Nanobody variants against bacterial ribonuclease HII

Target, bacterial ribonuclease HII: MKKIIDIHEKLLYENELKEQGYKLIAGVDEVGRGPLAGPVVCAAVVMPLDDKLLIDGVDDSKKVSEKKRKILAEEIKKRAVSYKICQVEADEIDELNILNATIKCMQEAVKGLEHCDSVIVDAVKTEFCVPSLSVIKGDAKSYNVGAASIIAKVYRDTLMENYALEYPEYGFEKHKGYGTKAHIDAIKKYGPCPIHRKTFIKNFV

Starting nanobody, numbered sequentially along the chain: QLQLVESGGGLVQAGGSMRLSCAASRNVELRPMGWHRQAPGKQRELVAKIRDTITSYADSVKGRFTISRDNTKNTVYLQMNSLKVEDTAVYYCAAVLSDDSDLYWGQGTQVTVSS

Predicted structure:
């Protein structure tokens, strides 16, 4: 019974917004703020909140195994009322900085939804085209933010695996662009590739 | 783990065609797969890649090479048409499996294009 109780505990913020009259509540999260390479990715998702349509096991993407995460991502996309995934590339991250790039990515994802009337966002405080609620650790506390976290993570991991085929020298298949020792050593040995965030790596080269 | 076995290489005259095959020992449906080549004295370079149904090609082979996949045989193909002497290289199959977070390579197959 703990798992059933856990999923209803993740609806507290959604239920607060429903009590205020909102019906199409988006969860928003990002992945890829910290990596030395690749885009930052943001997802916005409106999940149905009927008990029969809740997806068991939706949680913070970091707490879900890779195999389960992929299964959940497909189920989330199938059941979503609406979803949008946006990304901001390394060159634009260098131009805007990571905070502004993340905010832009989140705002574009929400704007690109067909229908939503409110947003729950993980930790970031910014204005959206609809009313929003910023929740610290929102990916663990909100069902919709947890769902966004999962689809964003799977999307970005797949991009980085594809980049591993194009740039096999760096280990993107393992570290997904994050600054591991192996990644930094490869940058020093081979130089940066086109998807490296130049402003993030200038102290290593 | 995953084993990749290339076949179909050999000697061919310029202007000819050849098909390379890469058989995988496990299910690779929807996985990122591709072909690299390494010419003598050159760095290994990506030639073609496929993920699901999405393909992409190096500029040097675009319009001449076609990557395809047969999921029933766990096999990826590289159809090479209008071959040039510059296409002479060892061709390597590659795949990324998310279970292992690893990049796997085949042993390579030699393609030699004679004038």
């Amino acid at each position: 019974m703990k798992k059933i109780i856990d999923i209803h505990e993740k609806l507290l913020y959604e239920n607060e917004l429903k009590e205020q009259g909102y019906k199409l509540i988006a969860g928003v999260d990002e992945v890829g703020r910290g990596p030395l390479a690749g885009p930052v990715v943001c997802a916005a998702v409106v999940m149905p909140l009927d008990d029969k349509l809740l997806i068991d096991g939706v949680d913070d993407s970091k707490k879900v195994s890779e195999k389960k995460r992929k299964i959940l991502a497909e189920e989330i996309k199938k059941r979503a009322v609406s979803y949008k995934i946006c990304q901001v590339e390394a060159d634009e991250i260098d131009e805007l900085n990571i905070l502004n790039a993340t905010i832009k990515c989140m705002q574009e994802a929400v704007k690109g939804l067909e229908h939503c009337d409110s947003v729950i966002v993980d930790a970031v405080k910014t204005e959206f085209c609809v009313p929003s609620l910023s929740v610290i650790k929102g990916d663990a506390k909100s069902y919709n933010v947890g769902a966004a976290s999962i689809i964003a993570k799977v999307y970005r991991d797949t991009l980085m695996e594809n980049y591993a085929l194009e740039y096999p020298e760096y280990g993107f298949e393992k570290h997904k662009g994050y600054g591991t020792k192996a990644h930094i050593d490869a940058i020093k040995k081979y130089g940066p590739c086109p998807i490296h965030r130049k402003t993030f790596i200038k102290n290593f080269v | 783990q995953l084993q990749l076995v290339e076949s179909g290489g050999g000697l061919v005259q310029a202007g000819g065609s050849m098909r390379l095959s890469c058989a995988a020992s496990r299910n690779v449906e929807l996985r990122p797969m591709g072909w690299h080549r390494q010419a003598p004295g050159k760095q290994r370079e990506l030639v073609a890649k496929i993920r699901d149904t999405i393909t992409s090609y190096a500029d040097s082979v675009k319009g001449r090479f076609t990557i395809s996949r047969d999921n029933t045989k766990n096999t990826v193909y590289l159809q090479m048409n209008s071959l040039k002497v510059e296409d002479t290289a060892v061709y390597y199959c590659a795949a990324v499996l998310s279970d292992d977070s690893d990049l796997y390579w085949g042993q390579g197959t030699q393609v030699t294009v004679s004038s």

All structures and outcomes here were computed by prediction, and none was checked by experiment.

Mutant 1. The swap S98H, in the binder's CDR3 loop, gave a predicted loss against the starting design, which served as the first reference. Serine had made a hydrogen bond to target K70. With histidine the nanobody could not be placed reliably, so there were no new contacts to read. A rigid ring may have fitted poorly where a small hydroxyl had been, and the swap was dropped.

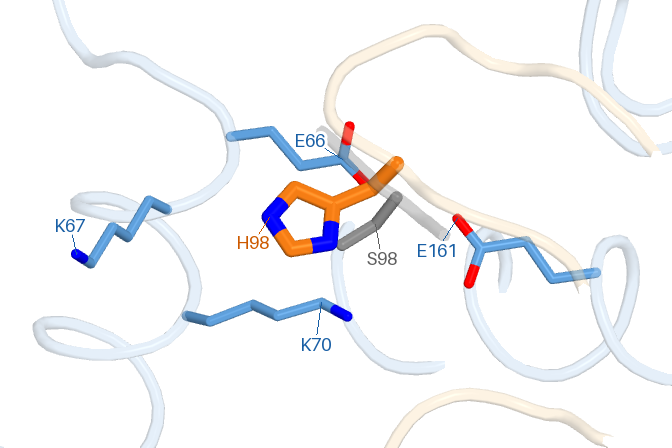
S98H beside target E66, K67, K70 and E161, with the old side chain in gray, the new one in orange and target residues in blue. The close-ups each come from a single predicted structure, whose polar contacts are dashed; the text counts only contacts that most of the models share.

Mutant 2. R51Y, in CDR2, scored above the reference. Both arginine and tyrosine rested against target T158, so the contacts alone did not explain the difference. A neutral ring plausibly covered this patch of helix better than a long, charged side chain did. Y51 was carried forward in the new reference.

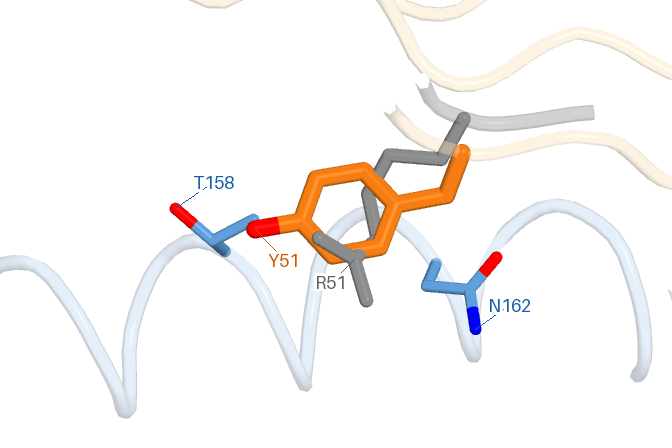
R51Y with target T158 and N162.

Mutant 3. Y51F in CDR2 and V96I in CDR3 together brought a large predicted loss. In the reference, binder Y51 lay against target T158, and binder V96 against target E161 and L165; the mutant had no dependable binding geometry. One swap removed a hydroxyl and the other added a methyl group, and their effects could not be separated. Neither was kept.

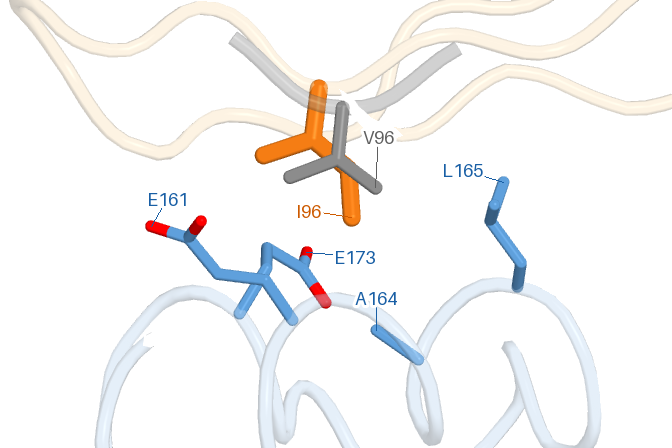
V96I among target E161, A164, L165 and E173.

Mutant 4. With L103R in CDR3, predicted affinity decreased sharply. Leucine had sat against target P168 and E173, whereas arginine left the complex poorly defined. Although a nearby glutamate might seem to invite a positive charge, the nonpolar contact with the proline ring probably mattered more. The binder kept L103.

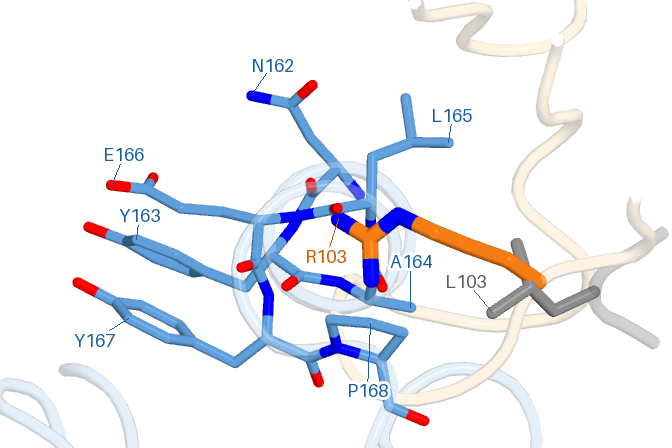
L103R laid onto the earlier design's pose, beside target residues N162 through P168.

Mutant 5. R31N, in CDR1, produced a predicted gain. Arginine had formed a salt bridge with target E161, but it also held its positive charge close to target K70. Asparagine made no consistent contact with the target, and binder K49 no longer touched target N162. Relief of the repulsion from the target lysine seemed to outweigh the lost salt bridge. The reference now carried N31 and Y51.

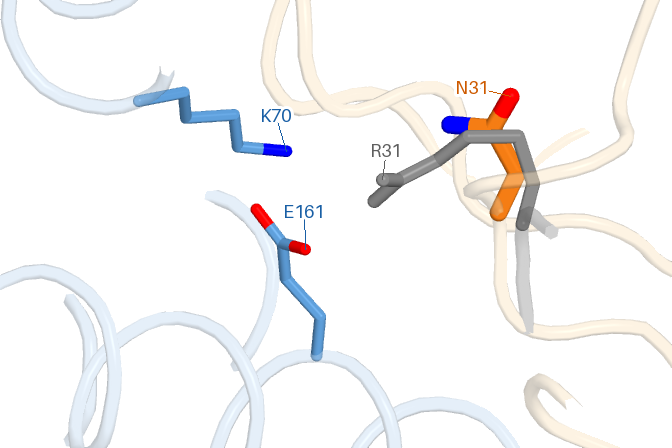
R31N with target K70 and E161.

Mutant 6. The adjacent CDR1 swaps M33F and G34N scored far below the reference. Both original residues had only grazed target L165, and no trustworthy arrangement emerged for the mutant. Adding a side chain at the glycine may have crowded the interface, or either swap may have disturbed the nanobody's own packing. Both were discarded.

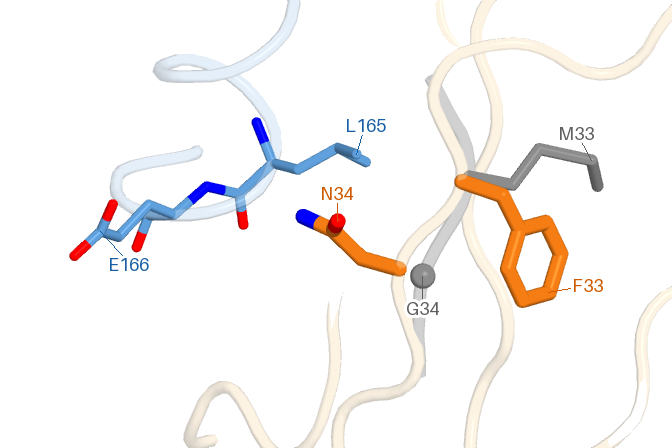
M33F and G34N superimposed on the earlier design's pose, near target L165 and E166.

Mutant 7. Pairing M33S in CDR1 with V96L in CDR3 decreased predicted affinity. Serine, like methionine, just brushed target L165. Binder V96 had fitted against target E161, L165 and E173, and leucine kept the glutamates but lost L165. Elsewhere, binder S98 lost its hydrogen bonds to target K70 and E161, and binder P32 left target N162, while binder Y51 gained a hydrogen bond to target E161. The longer leucine may have shifted the fit, though the pairing left that uncertain. The reference stood.

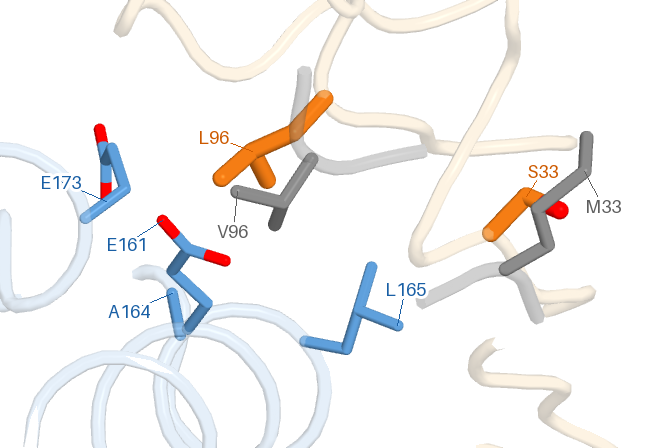
M33S and V96L with target E161, A164, L165 and E173.

Mutant 8. S98K, in CDR3, scored about level with the reference. Serine's hydrogen bonds to target K70 and E161 gave way to a lysine that lay along E161 and formed a salt bridge with it. Binder D102 also came close to the like-charged target E173. The new attraction apparently did no more than offset these costs, and the binder retained S98.

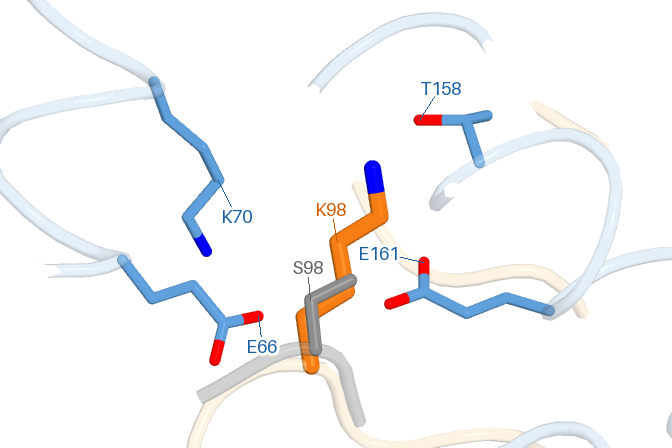
S98K near target E66, K70, T158 and E161.

Mutant 9. G34Y, in CDR1, led to a large predicted loss. Glycine had made only glancing contact with target L165, and the tyrosine mutant could not be positioned with confidence. Taken with mutant 6, this suggested that the position had little room for a side chain. A residue with almost no contact can still matter by letting two surfaces approach. The glycine stayed.

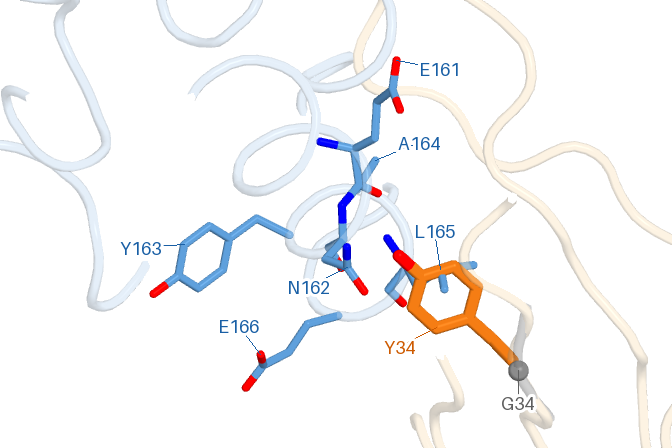
G34Y laid onto the earlier design's pose, beside target residues E161 through E166.

Mutant 10. With N31D in CDR1 and S101K in CDR3, predicted affinity increased. Where asparagine had lacked a steady partner, binder D31 formed a salt bridge with target K67. Binder K101 kept the backbone hydrogen bond that serine had made to target K174, and added packing and a salt bridge with target E66. Binder L30 also settled against target K67 and I71, and binder D99 gained a hydrogen bond to the backbone of target E66. Matching opposite charges on adjacent target residues was a likely reason, although neither swap was tested alone. Both entered the reference, alongside Y51.

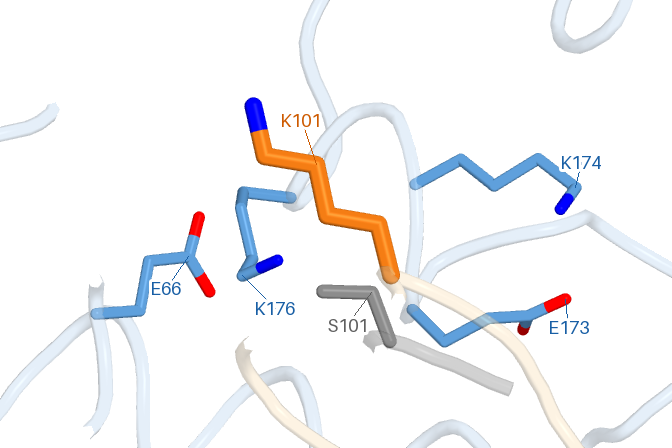
S101K with target E66, E173, K174 and K176.

Mutant 11. V96L, this time on its own, scored far below the reference. Valine had nestled against target E161, L165 and E173, while leucine yielded no reliable complex. Both are hydrophobic, so the site appeared to select for valine's compact shape. The loss was larger than in mutant 7, but that mutant had a different reference as well as a second swap. V96 was retained.

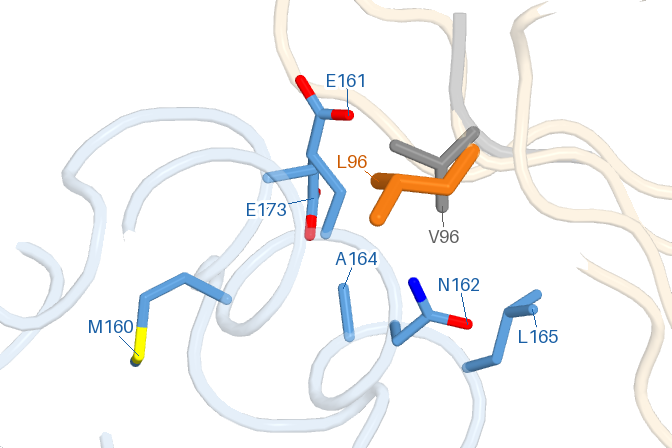
V96L superimposed on the earlier design's pose, near target E161, A164, L165 and E173.

Mutant 12. For K49Y, in CDR2, the result was a steep predicted loss. Lysine had stretched across target L165 and formed a salt bridge with target E166, using both its hydrocarbon stem and its charged tip. The tyrosine mutant's placement was uncertain. A ring could offer nonpolar surface but could not replace the charge pair, which probably contributed to the loss. The swap was not kept.

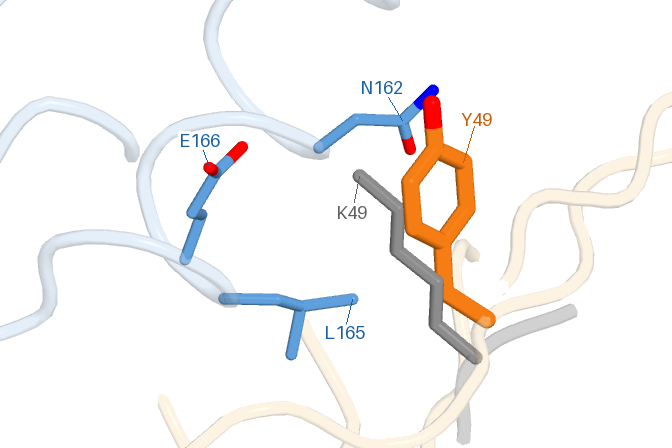
K49Y beside target N162, L165 and E166.

Mutant 13. The CDR3 swaps D102I and L103K decreased predicted affinity greatly. Binder D102 had formed a salt bridge with target K174 while sitting near the like-charged target E173, and binder L103 had covered target P168 and E173. No credible complex was obtained for the mutant. A positive charge at binder position 103 echoed mutant 4, but removal of the aspartate could also have hurt. The reference was unchanged.

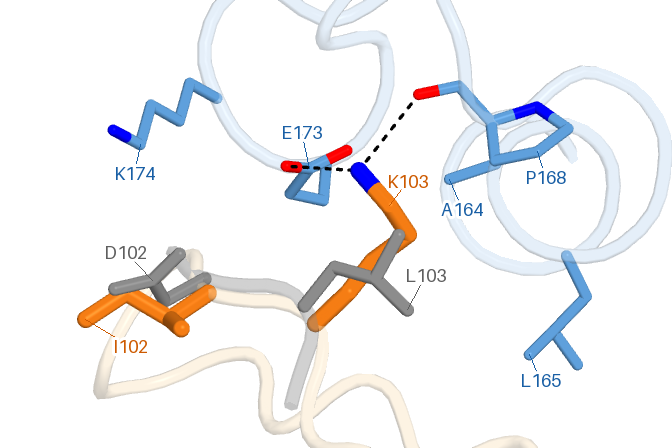
D102I and L103K with target A164, L165, P168, E173 and K174.

Mutant 14. K101N, in CDR3, scored below the reference. Asparagine kept the backbone hydrogen bond to target K174 and made hydrogen bonds to target E66 and K176, but the salt bridge with E66 was gone. Binder L30 lost target I71, and binder D99 lost its bond to the backbone of target E66. In return, binder P32 regained target L165 and binder D102 no longer crowded target E173. The balance suggested that a positive charge served better here than neutral hydrogen bonding, and K101 stayed.

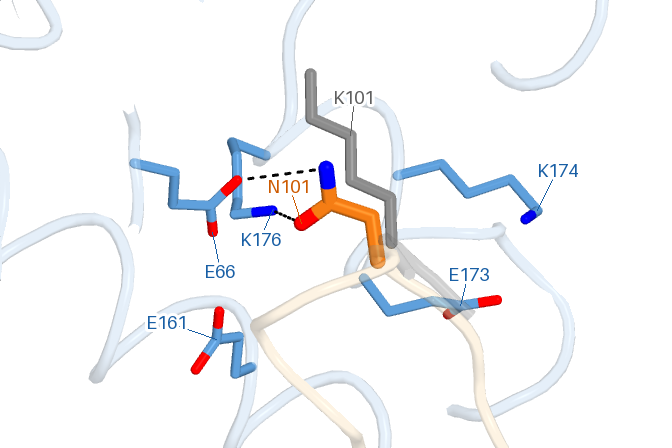
K101N near target E66, E173, K174 and K176.

Mutant 15. Combining L30F in CDR1 with K101N gave a predicted loss. Binder L30 had leaned on target K67 and I71 and made a backbone hydrogen bond to target K70, whereas phenylalanine only skimmed K70. Binder N101 behaved as in mutant 14. The salt bridge from binder D31 to target K67 disappeared, as did the bond from binder D99 to the backbone of target E66. Since K101N had already lost ground alone, the share due to L30F was unclear. Neither was carried forward.

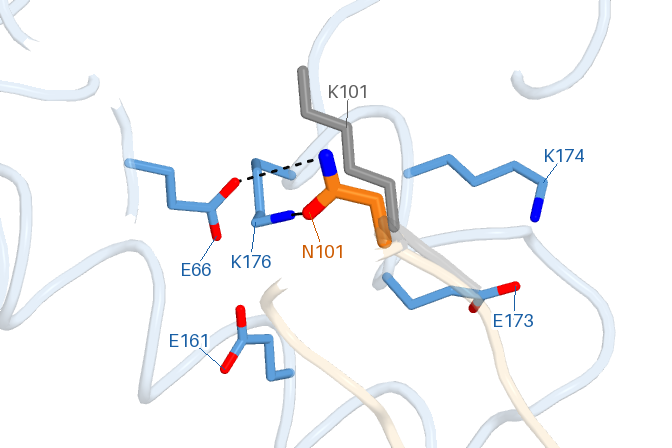
K101N in the double mutant, with target E66, E161, E173, K174 and K176.

Mutant 16. Y51H, in CDR2, left predicted affinity essentially unchanged. Histidine kept tyrosine's contact with target T158 and added packing and a hydrogen bond with target N162. Binder P32 and H36 picked up target L165 and P168, respectively, but binder L30 lost target I71 and binder D31 lost its salt bridge with target K67. These changes appeared to cancel, and the reference kept Y51.

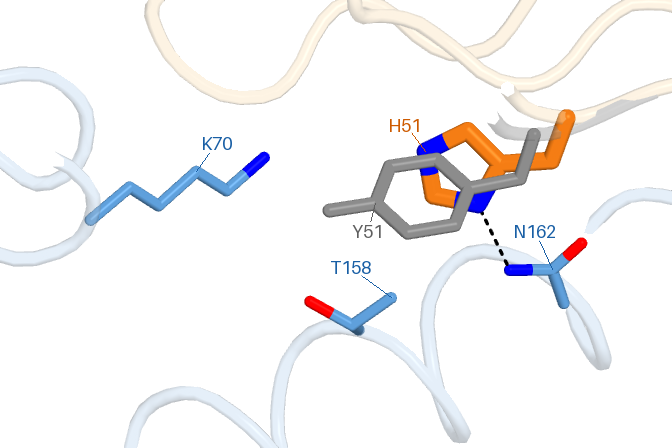
Y51H with target K70, T158 and N162.

Mutant 17. L30F in CDR1 together with V96L in CDR3 scored far below the reference. Binder L30 had touched target K67, K70 and I71, and binder V96 had touched target E161, L165 and E173. The mutant had no well-defined position on the target. V96L alone had caused a large loss from this same reference, so it could account for the result without L30F. Both swaps were dropped.

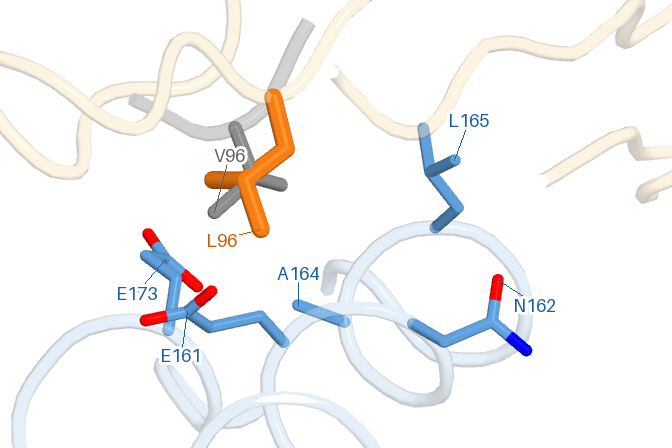
V96L among target E161, N162, A164, L165 and E173.

Mutant 18. S98Y, in CDR3, resulted in a large predicted loss. In place of serine's hydrogen bonds to target K70 and E161, tyrosine pressed against target E66, K70 and E161 and bonded to the backbone of E66. However, binder L30 came away from target K67 and I71, and binder D31 lost its salt bridge with K67. The bulky ring seemed to gain its own contacts at the expense of CDR1, and the serine was kept.

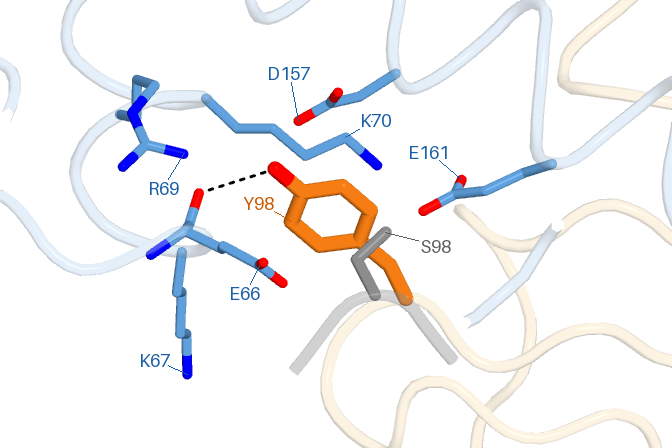
S98Y beside target E66, K67, K70 and E161.

The best design overall was mutant 10, which differed from the start by R31D, R51Y and S101K. It scored far above the starting design, and its interface was predicted with moderate confidence.

Final nanobody: QLQLVESGGGLVQAGGSMRLSCAASRNVELDPMGWHRQAPGKQRELVAKIYDTITSYADSVKGRFTISRDNTKNTVYLQMNSLKVEDTAVYYCAAVLSDDKDLYWGQGTQVTVSS

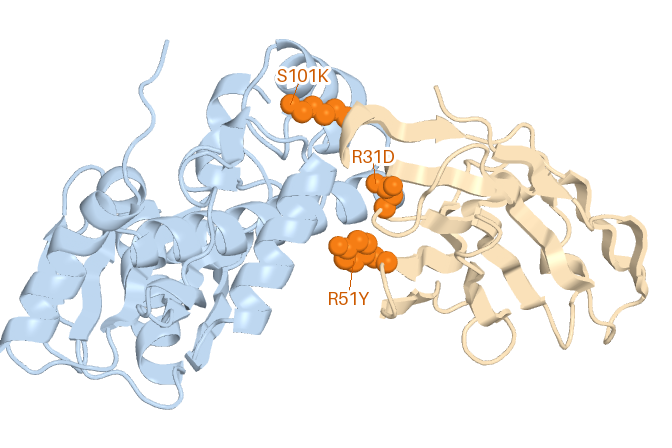
The whole final complex, with the target in pale blue, the binder in pale orange and the side chains that differ from the start as orange spheres.

The predictions favored a binder that fitted closely around target L165 and P168. Binder V96 needed to be compact and hydrophobic, L103 did best as a nonpolar residue, and G34 appeared to need no side chain at all. Binder K49 supplied both packing against target L165 and a positive charge for target E166. The framework residues H36, L46 and W105 also contacted this region, but were never varied.

Around that center, the predictions favored complementary charges: binder D31 facing target K67, binder K101 facing target E66 and, less certainly, binder D102 facing target K174. The value of D31 over a neutral asparagine was not isolated. Binder position 51 suited a polar ring, tyrosine or histidine, against target T158. Binder position 98 suited a small hydrogen-bonding serine between target K70 and E161, and tolerated a flexible lysine.

On the binder, the predictions argued against arginine at 31, added bulk at 34 or 96, rings at 98, a positive charge at 103, and giving up the lysine at 49 or 101. New contacts at one position brought no predicted gain when CDR1 lost its hold on target K67 in the process.